# Side-chain changes in a minibinder against sugar fermentation stimulation protein B

The target is sugar fermentation stimulation protein B.

Target sequence: MESKLIDWHPADIIAGLRKKGTSMAAESRRNGLSSSTQANALTRPWPKGELIIAKALGTEPWVIWPSRYHDPRTHEFIDRTRLMRARNKDKQNVE

Starting binder sequence: NNNIMKILNKIEKIIFKEMKKLLKIAAKSQSKKVQNVLKEATSVEQLLDVAILIFGLSPPGEGAKEKKKLKKLMKIYKKVMKKKAAQQ

Backbone model:
């Protein structure tokens, strides 16, 4: 039986952010990005932007975008944010 | 001064109305969820979120006139917000 990988509709993400008193534009600025940059997470995989949105919504990125965090063939969970976080840690520790 | 700020706020309200009008046209083929987040938007920044959603969901080329006009409105909005910040 195939598990269902149903991402949140982008409109539900926008509505959820509004309920938290924020927006994608506001979260972009809070994180030092241009006002339109955060919206790229709505259209394509971007673990950093996905983490920002998920934190603002009080949940995890794989709850919002399960299709981005599971292998479509095996349904194995893939924490793409862990790989991104490990890479950033290596940059900070360089000399 | 207060008179400059009144003018800038009025221009911002005009930009909001025009953006919402353009987005309503572009959103006619979109789901009720999309139309509802457009209807409930109360600021230019909330309209920007909706614009990115609408044009990301639309087939290539659909709403090109509205997208072009919206880009022009966003340029004006950025100038207004820069001038408002300079008044503080």
């Amino acid at each position: 039986m195939e598990s269902k990988l149903i991402d949140w509709h982008p409109a539900d993400i926008i509505a959820g952010l509004r309920k938290k008193g924020t927006s994608m534009a506001a979260e972009s600025r809070r994180n030092g990005l241009s006002s339109s940059t955060q919206a790229n997470a709505l259209t394509r995989p971007w673990p950093k932007g996905e983490l920002i949105i998920a934190k603002a919504l009080g949940t995890e990125p794989w709850v919002i975008w399960p299709s981005r965090y599971h292998d479509p063939r095996t349904h194995e969970f893939i924490d793409r944010t862990r790989l991104m976080r490990a890479r950033n840690k290596d940059k900070q520790n360089v000399e | 001064n207060n008179n400059i700020m009144k003018i800038l706020n009025k221009i911002e309200k005009i930009i909001f109305k025009e953006m919402k009008k353009l987005l309503k046209i572009a959103a006619k083929s979109q789901s009720k969820k999309v139309q509802n987040v457009l209807k409930e938007a109360t600021s230019v920044e909330q309209l920007l979120d909706v614009a990115i959603l609408i044009f990301g969901l639309s087939p290539p080329g659909e709403g090109a006139k509205e997208k072009k006009k919206l880009k022009k409105l966003m340029k004006i909005y950025k100038k207004v917000m820069k001038k408002k910040a300079a008044q503080q």

Nothing here has been measured: the structures and the effects on binding are all computational predictions.

## 1. E40Q

Glu40, in helix 2 of the binder, only grazes the target's Arg18. With E40Q, the binder is predicted to bind about as well as before. Gln40 remains just as peripheral, which suggests that the charge contributes little here. The starting design remains the incumbent, the best design so far.

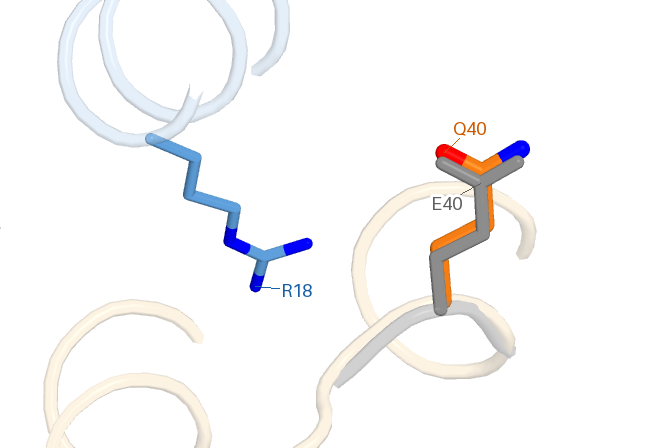
E40Q beside target Arg18, with the old side chain in gray, the new one in orange and target residues in blue. Throughout, dashed lines are the polar contacts of just the one model drawn; a bond that most other predictions lack is treated as absent in the text.

## 2. D49S

Asp49, in binder helix 3, lies against target Ile14, Ser23 and Met24 and hydrogen-bonds to the Met24 backbone. Compared with the incumbent, the binder carrying D49S shows a loss of predicted affinity. The model cannot place it with confidence. Serine can form hydrogen bonds, but it is shorter and uncharged, and probably cannot stand in for the carboxylate.

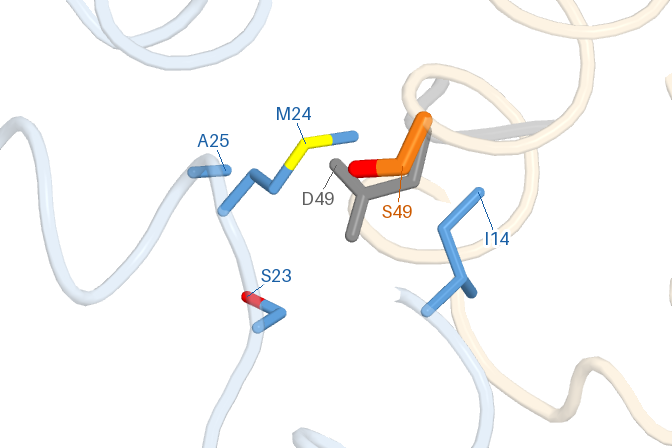
D49S laid onto the incumbent's pose, with target Ile14, Ser23, Met24 and Ala25.

## 3. D49L

D49L puts a similarly branched, nonpolar side chain where the binder's Asp49 meets the backbone of target Met24. The computed outcome for engagement of the target is a loss. No reliable binding arrangement emerges. A leucine side chain cannot accept a hydrogen bond, so approximate shape seems insufficient at this position.

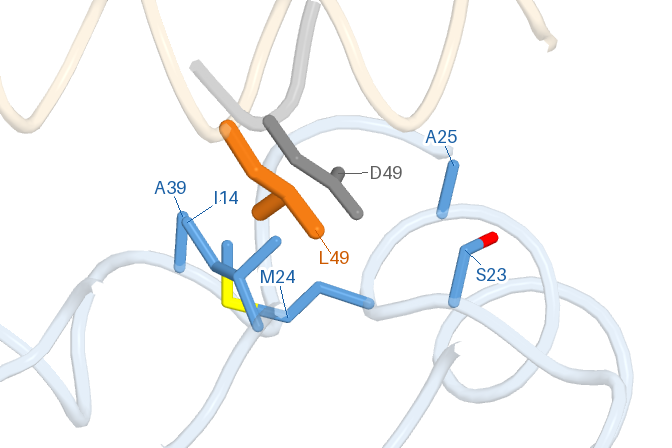
D49L superimposed on the incumbent's pose, near target Ile14, Ser23, Met24, Ala25 and Ala39.

## 4. V37L/L53Q

The binder's Val37, in helix 2, touches target Ala11 and makes a backbone hydrogen bond to Arg18, while its Leu53, in helix 3, covers target Pro10, Ala11 and Ile14. The V37L/L53Q variant is predicted to perform worse than the incumbent. Its placement is uncertain. Extra bulk at 37 or a polar amide on a nonpolar patch at 53 could be responsible, and the pair does not separate them.

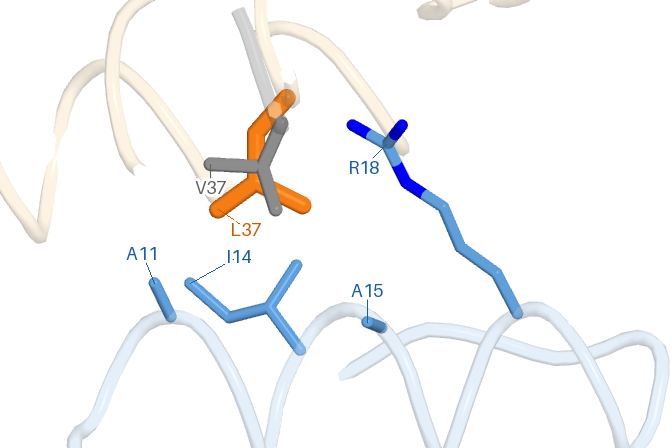
V37L with target Ala11, Ile14, Ala15 and Arg18.

## 5. V34G/A41E

Val34, in binder helix 2, brushes target His9 and Ala11, and the binder's loop residue Ala41 just reaches target Arg18. The model estimates that V34G/A41E diminishes binding. It gives no dependable complex, and the faint original contacts do not explain the loss. Glycine may destabilize the helix, or glutamate may fit the loop poorly.

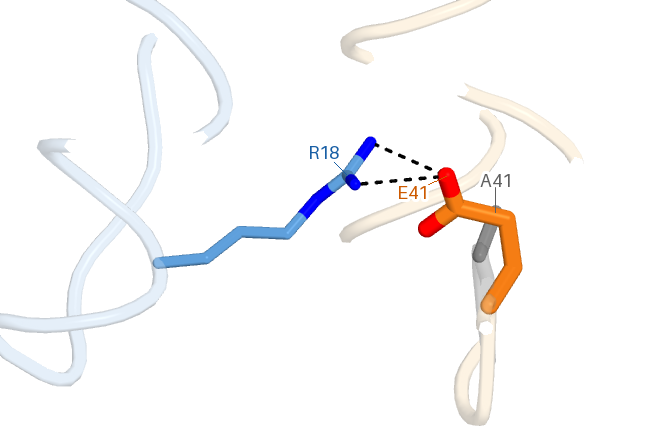
A41E beside target Arg18.

## 6. L53F

L53F introduces an aromatic ring where the binder's Leu53 rests on target Pro10, Ala11 and Ile14. The binder ends up binding worse in the prediction. Its position on the target is unresolved. Both residues are hydrophobic, so the likely difficulty is fitting a larger, rigid ring against this helical surface.

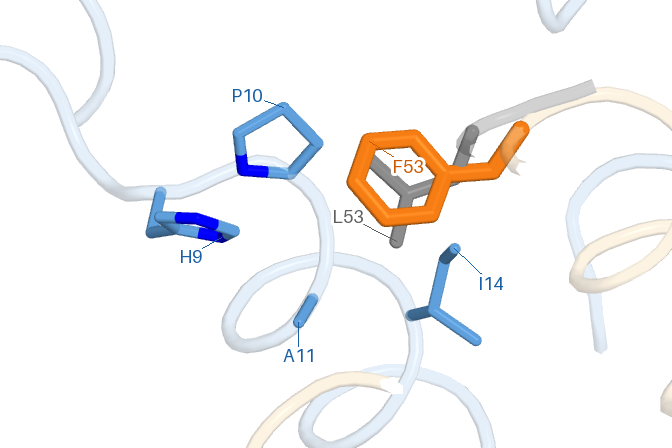
L53F with target His9, Pro10, Ala11 and Ile14.

## 7. E45D

Glu45, in binder helix 3, forms a salt bridge with target Arg29, and E45D shortens it by a methylene group. Relative to the incumbent, this binder shows a large gain in predicted affinity.

Asp45 keeps the salt bridge and also lies against target Ala25. Elsewhere, binder Lys33, Val37 and Glu40 gain packing with target Ala11, Ile14 and Arg18, respectively, while the Val37 backbone hydrogen bond to Arg18 is lost. The shorter acid plausibly lets the surfaces settle closer while preserving the charge pair. E45D is carried forward.

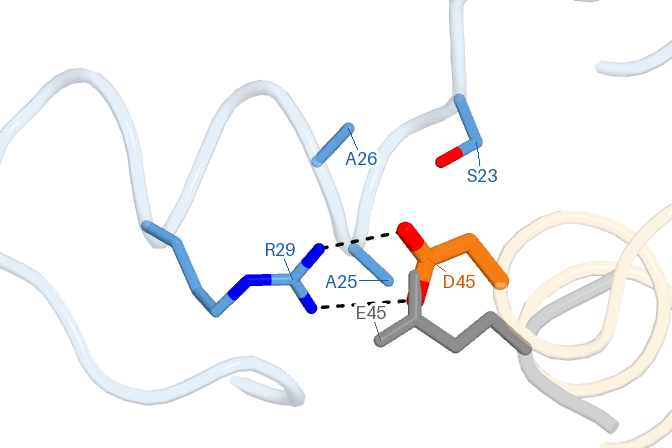
E45D with target Ser23, Ala25, Ala26 and Arg29.

## 8. D45G

D45G removes the binder side chain that now touches target Ala25 and pairs with Arg29. The modelled result is a large loss of engagement. No trustworthy pose is found. Glycine offers neither charge nor side-chain packing, and its flexibility may also weaken helix 3.

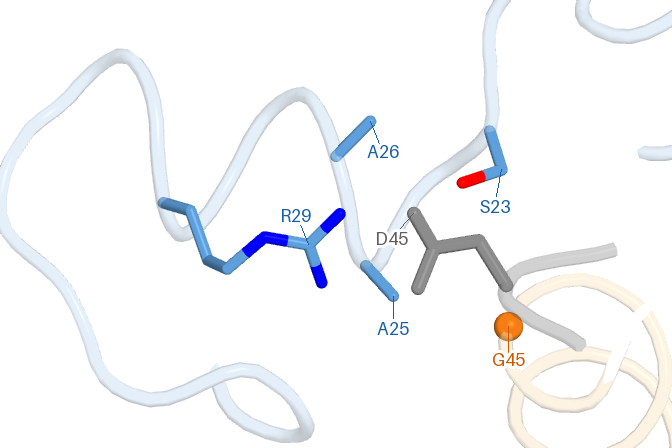
D45G facing target Ser23, Ala25, Ala26 and Arg29.

## 9. D49R

In the incumbent, Asp49 contacts target Ile14, Ser23 and Met24 and hydrogen-bonds to the backbone of Met24 and Ala25. The D49R variant is expected to perform far worse against the target. The model cannot settle its placement. Arginine is long and donates hydrogen bonds, whereas these backbone groups appear to need a compact acceptor.

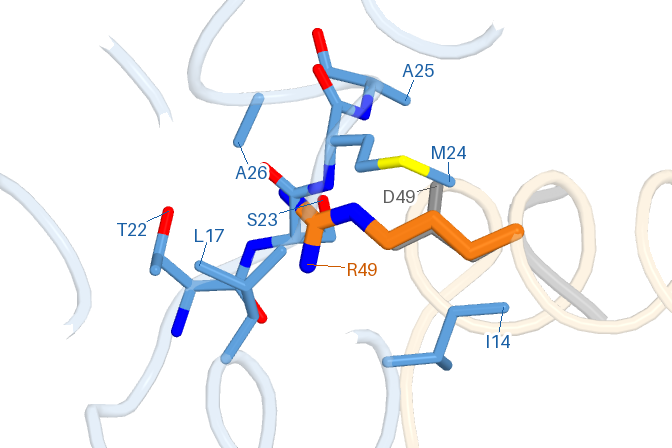
D49R laid onto the incumbent's pose, with target residues including Ile14, Ser23, Met24 and Ala25.

## 10. A41G

The binder's loop residue Ala41 makes only glancing contact with target Arg18. The model estimates that A41G leaves binding essentially unchanged. Gly41 is similarly marginal. Binder Val37 and Gln46 gain backbone hydrogen bonds to target Arg18, while the packing that Lys33, Val37 and Glu40 acquired with E45D disappears. These shifts may offset each other, and the incumbent keeps Ala41.

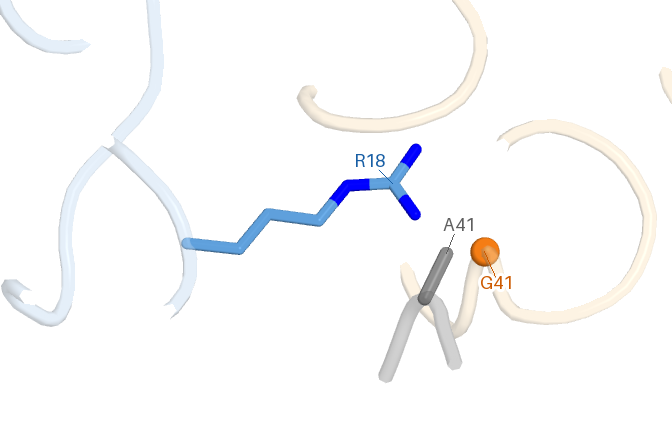
A41G beside target Arg18.

## 11. D45L

D45L places a hydrophobic residue where the binder's Asp45 meets target Ala25 and Arg29. With this change, predicted binding ends up far worse. The complex is too uncertain to assign contacts. Leucine favors helices and offers packing surface, so the loss more likely reflects the missing carboxylate than a weakened helix.

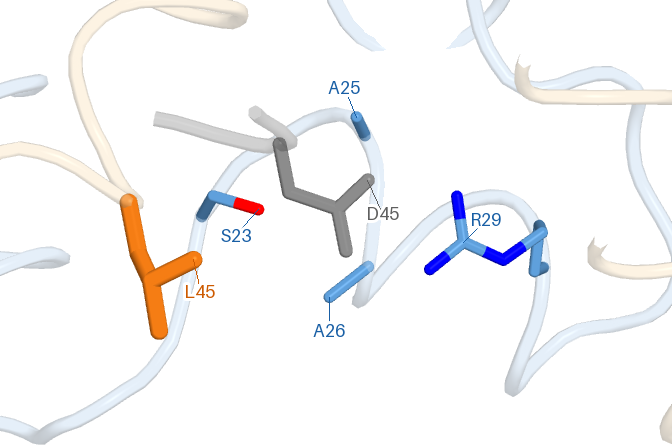
D45L superimposed on the incumbent's pose, with target Ser23, Ala25, Ala26 and Arg29.

## 12. D49Y/L53I

D49Y/L53I alters both the binder's Asp49, bonded to the target backbone at Met24 and Ala25, and its Leu53, seated on target Pro10, Ala11 and Ile14. Compared with the incumbent, the variant shows a large loss of computed affinity. It has no well-defined pose. The earlier changes at 49 make the bulky tyrosine a plausible cause, but the effect of isoleucine is not isolated.

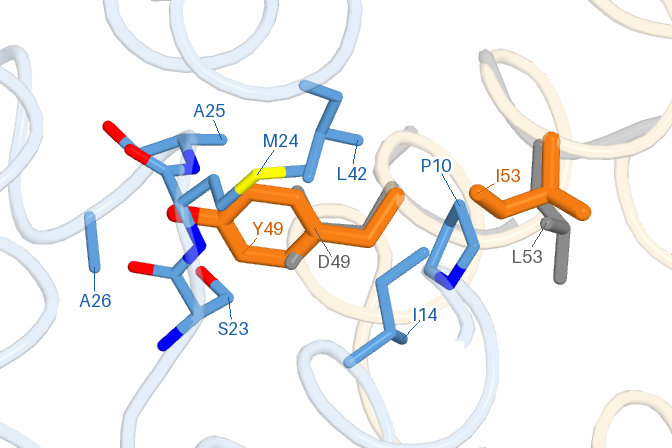
D49Y/L53I laid onto the incumbent's pose, with target residues including Pro10, Ile14, Met24 and Ala25.

## 13. L48V

Leu48, in binder helix 3, leans on target Ala25, and L48V makes it smaller while keeping it nonpolar. The predicted outcome for engagement is an improvement. Val48 touches the same residue, so the contacts alone do not explain the gain, although a shorter side chain may fit more easily. L48V joins E45D in the incumbent.

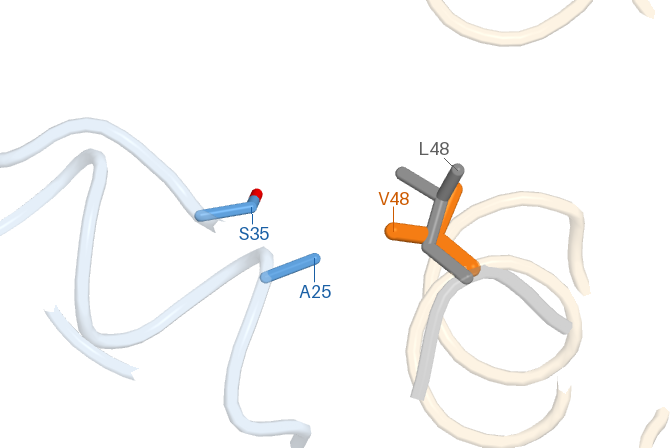
L48V with target Ala25 and Ser35.

## 14. D49L

Alongside Asp45 and Val48, the binder's Asp49 still lies against target Ile14, Ser23 and Met24 and bonds to the nearby backbone. In this background, the D49L variant is predicted to perform far worse than the incumbent. Again it cannot be placed reliably, suggesting that more favorable neighbors do not compensate for the missing hydrogen bonds.

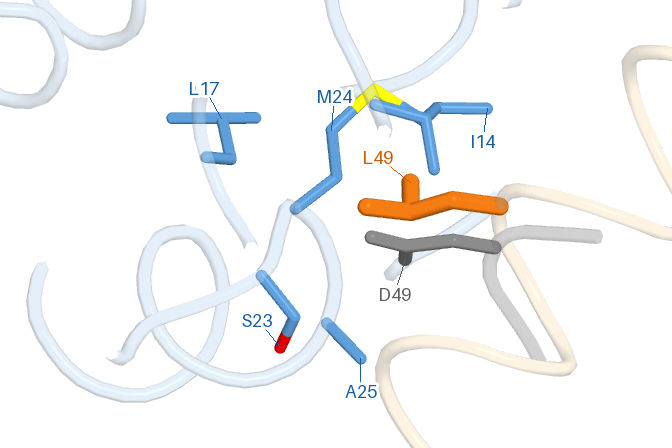
D49L overlaid on the incumbent's pose, with target Ile14, Leu17, Ser23, Met24 and Ala25.

## 15. E40Q/M81E

The incumbent's Glu40 rests against target Arg18, and its Met81, in helix 4, against target Arg29. The model estimates that E40Q/M81E weakens binding.

Gln40 retains its contact, and Glu81 forms a salt bridge with Arg29. Since E40Q alone is neutral in the starting design, suspicion falls on M81E, though it is not tested separately. Methionine packing may be worth more than another acid beside an arginine that the incumbent already pairs with Asp45.

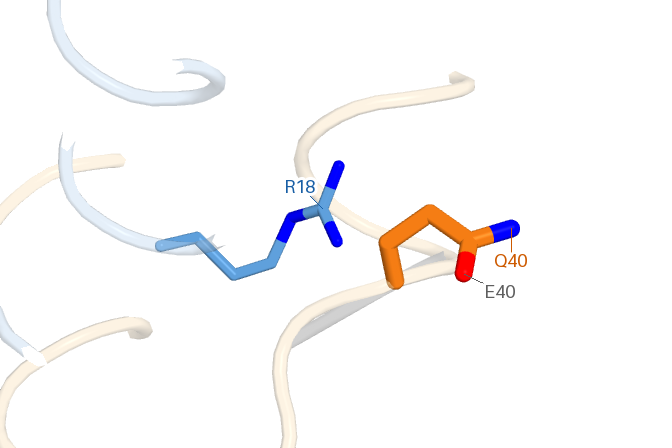
E40Q next to target Arg18.

## 16. D45Y

D45Y substitutes a large aromatic residue for the binder aspartate that touches target Ala25 and bridges to Arg29. The binder ends up with far weaker predicted binding. No convincing arrangement is obtained. Like glycine and leucine, tyrosine lacks the negative charge that this position seems to need, and it may also crowd the site.

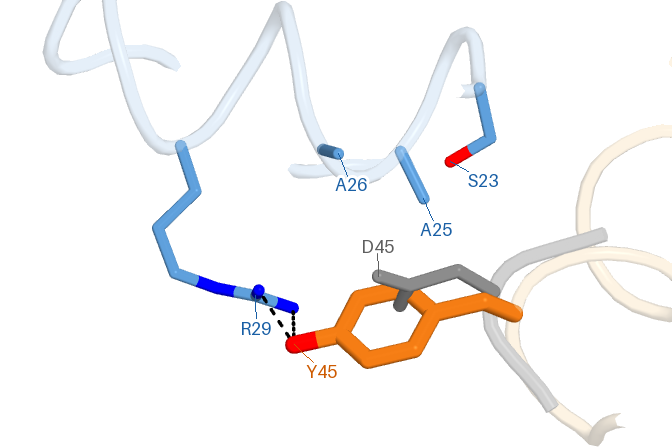
D45Y with target Ser23, Ala25, Ala26 and Arg29.

## 17. I52N/K78D

Ile52, in binder helix 3, contacts target Ser35 and Ala39, whereas Lys78, in binder helix 4, has no consistent partner on the target. Compared with the incumbent, the binder carrying I52N/K78D shows a gain in predicted affinity.

Asn52 hydrogen-bonds to target Ser36 and lies against Ser36 and Ala39. Asp78 hydrogen-bonds to both the backbone and the side chain of target Ser35, which binder Val48 now also touches. Binder Val37 recovers its backbone bond to target Arg18, while the packing of Lys33, Val37 and Glu40 with target Ala11, Ile14 and Arg18, respectively, is lost. Polar partners probably suit these serines, although neither change can be credited alone. Both are carried forward.

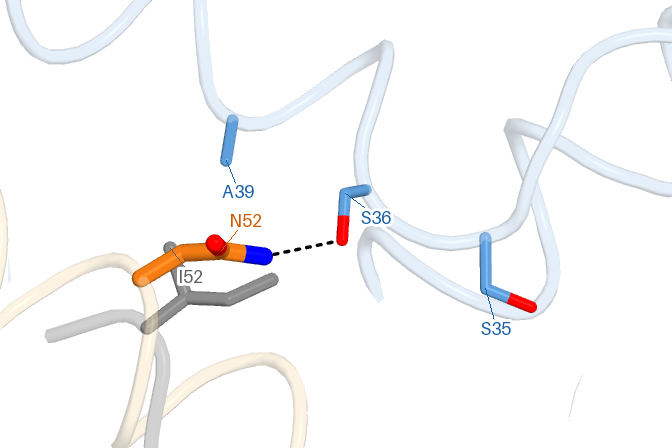
I52N with target Ser35, Ser36 and Ala39.

## 18. E40W

The binder's Glu40 once more only skims target Arg18, and E40W replaces it with a broad indole ring. The computed outcome is no appreciable change in engagement. Trp40 lies against Arg18, and binder Lys33 and Val37 regain contact with target Ala11 and Ile14, but Val37 loses its backbone bond to Arg18. Position 40 appears tolerant, with added contact bringing no clear benefit. The incumbent keeps Glu40.

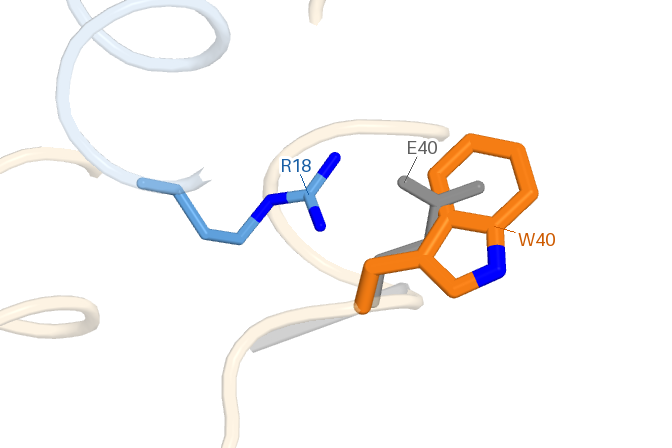
E40W beside target Arg18.

## 19. S31L/D49L

Ser31, in a binder loop, lightly touches target His9, while the binder's Asp49 bonds to the backbone of target Met24 and Ala25. The S31L/D49L variant is modelled as performing far worse than the incumbent. Its contacts cannot be assigned with confidence. D49L is unfavorable alone in earlier backgrounds and could account for the loss, leaving the effect of S31L unknown.

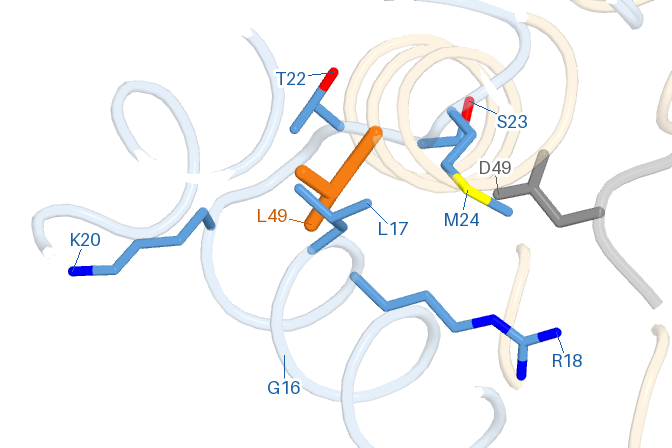
D49L laid onto the incumbent's pose, with target residues including Leu17, Arg18, Ser23 and Met24.

## The resulting design and what the predictions favor

The best design overall is variant 17, which carries E45D/L48V/I52N/K78D. It is predicted to bind far better than the starting design, and its interface is modelled with confidence.

Final binder sequence: NNNIMKILNKIEKIIFKEMKKLLKIAAKSQSKKVQNVLKEATSVDQLVDVANLIFGLSPPGEGAKEKKKLKKLMKIYDKVMKKKAAQQ

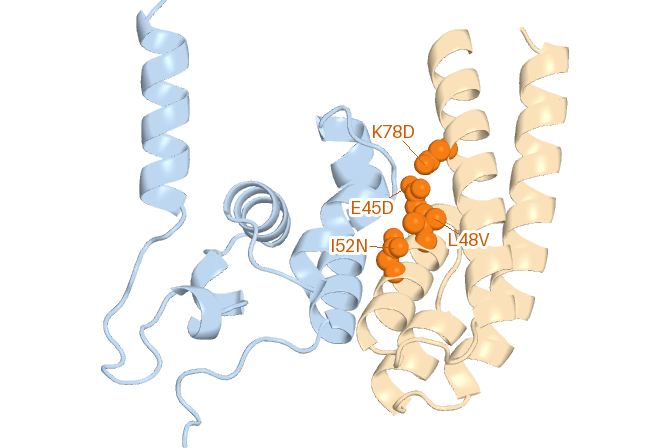
The whole final complex, with the target in pale blue, the binder in pale orange and the side chains that differ from the start as orange spheres.

The predictions favor an interface built on binder helix 3, with short acids at 45 and 49. Asp49 engages the target backbone at Met24 and Ala25, and every variant replacing it fares worse. Asp45 pairs with target Arg29 beside Ala25, where both charge and length appear to matter, since even glutamate is far less favorable.

Around these acids, the predictions favor modest aliphatic side chains on nonpolar surfaces: valine over leucine at 48, against target Ala25, and leucine over phenylalanine at 53, against target Pro10, Ala11 and Ile14. Target Ser35 and Ser36 appear to prefer hydrogen-bonding partners, supplied together by binder Asp78 and Asn52. The binder completes the interface with Lys33 paired to target Asp12, Val37 on Ala11, Gln46 on Arg18 and Met81 on Arg29, although no variant isolates their contributions.

Binder positions 40 and 41 tolerate the single changes tried without predicted gain. The changes the model disfavors are removing either central aspartate, enlarging Leu53 to phenylalanine and, less certainly, exchanging the packing of Met81 for a further salt bridge.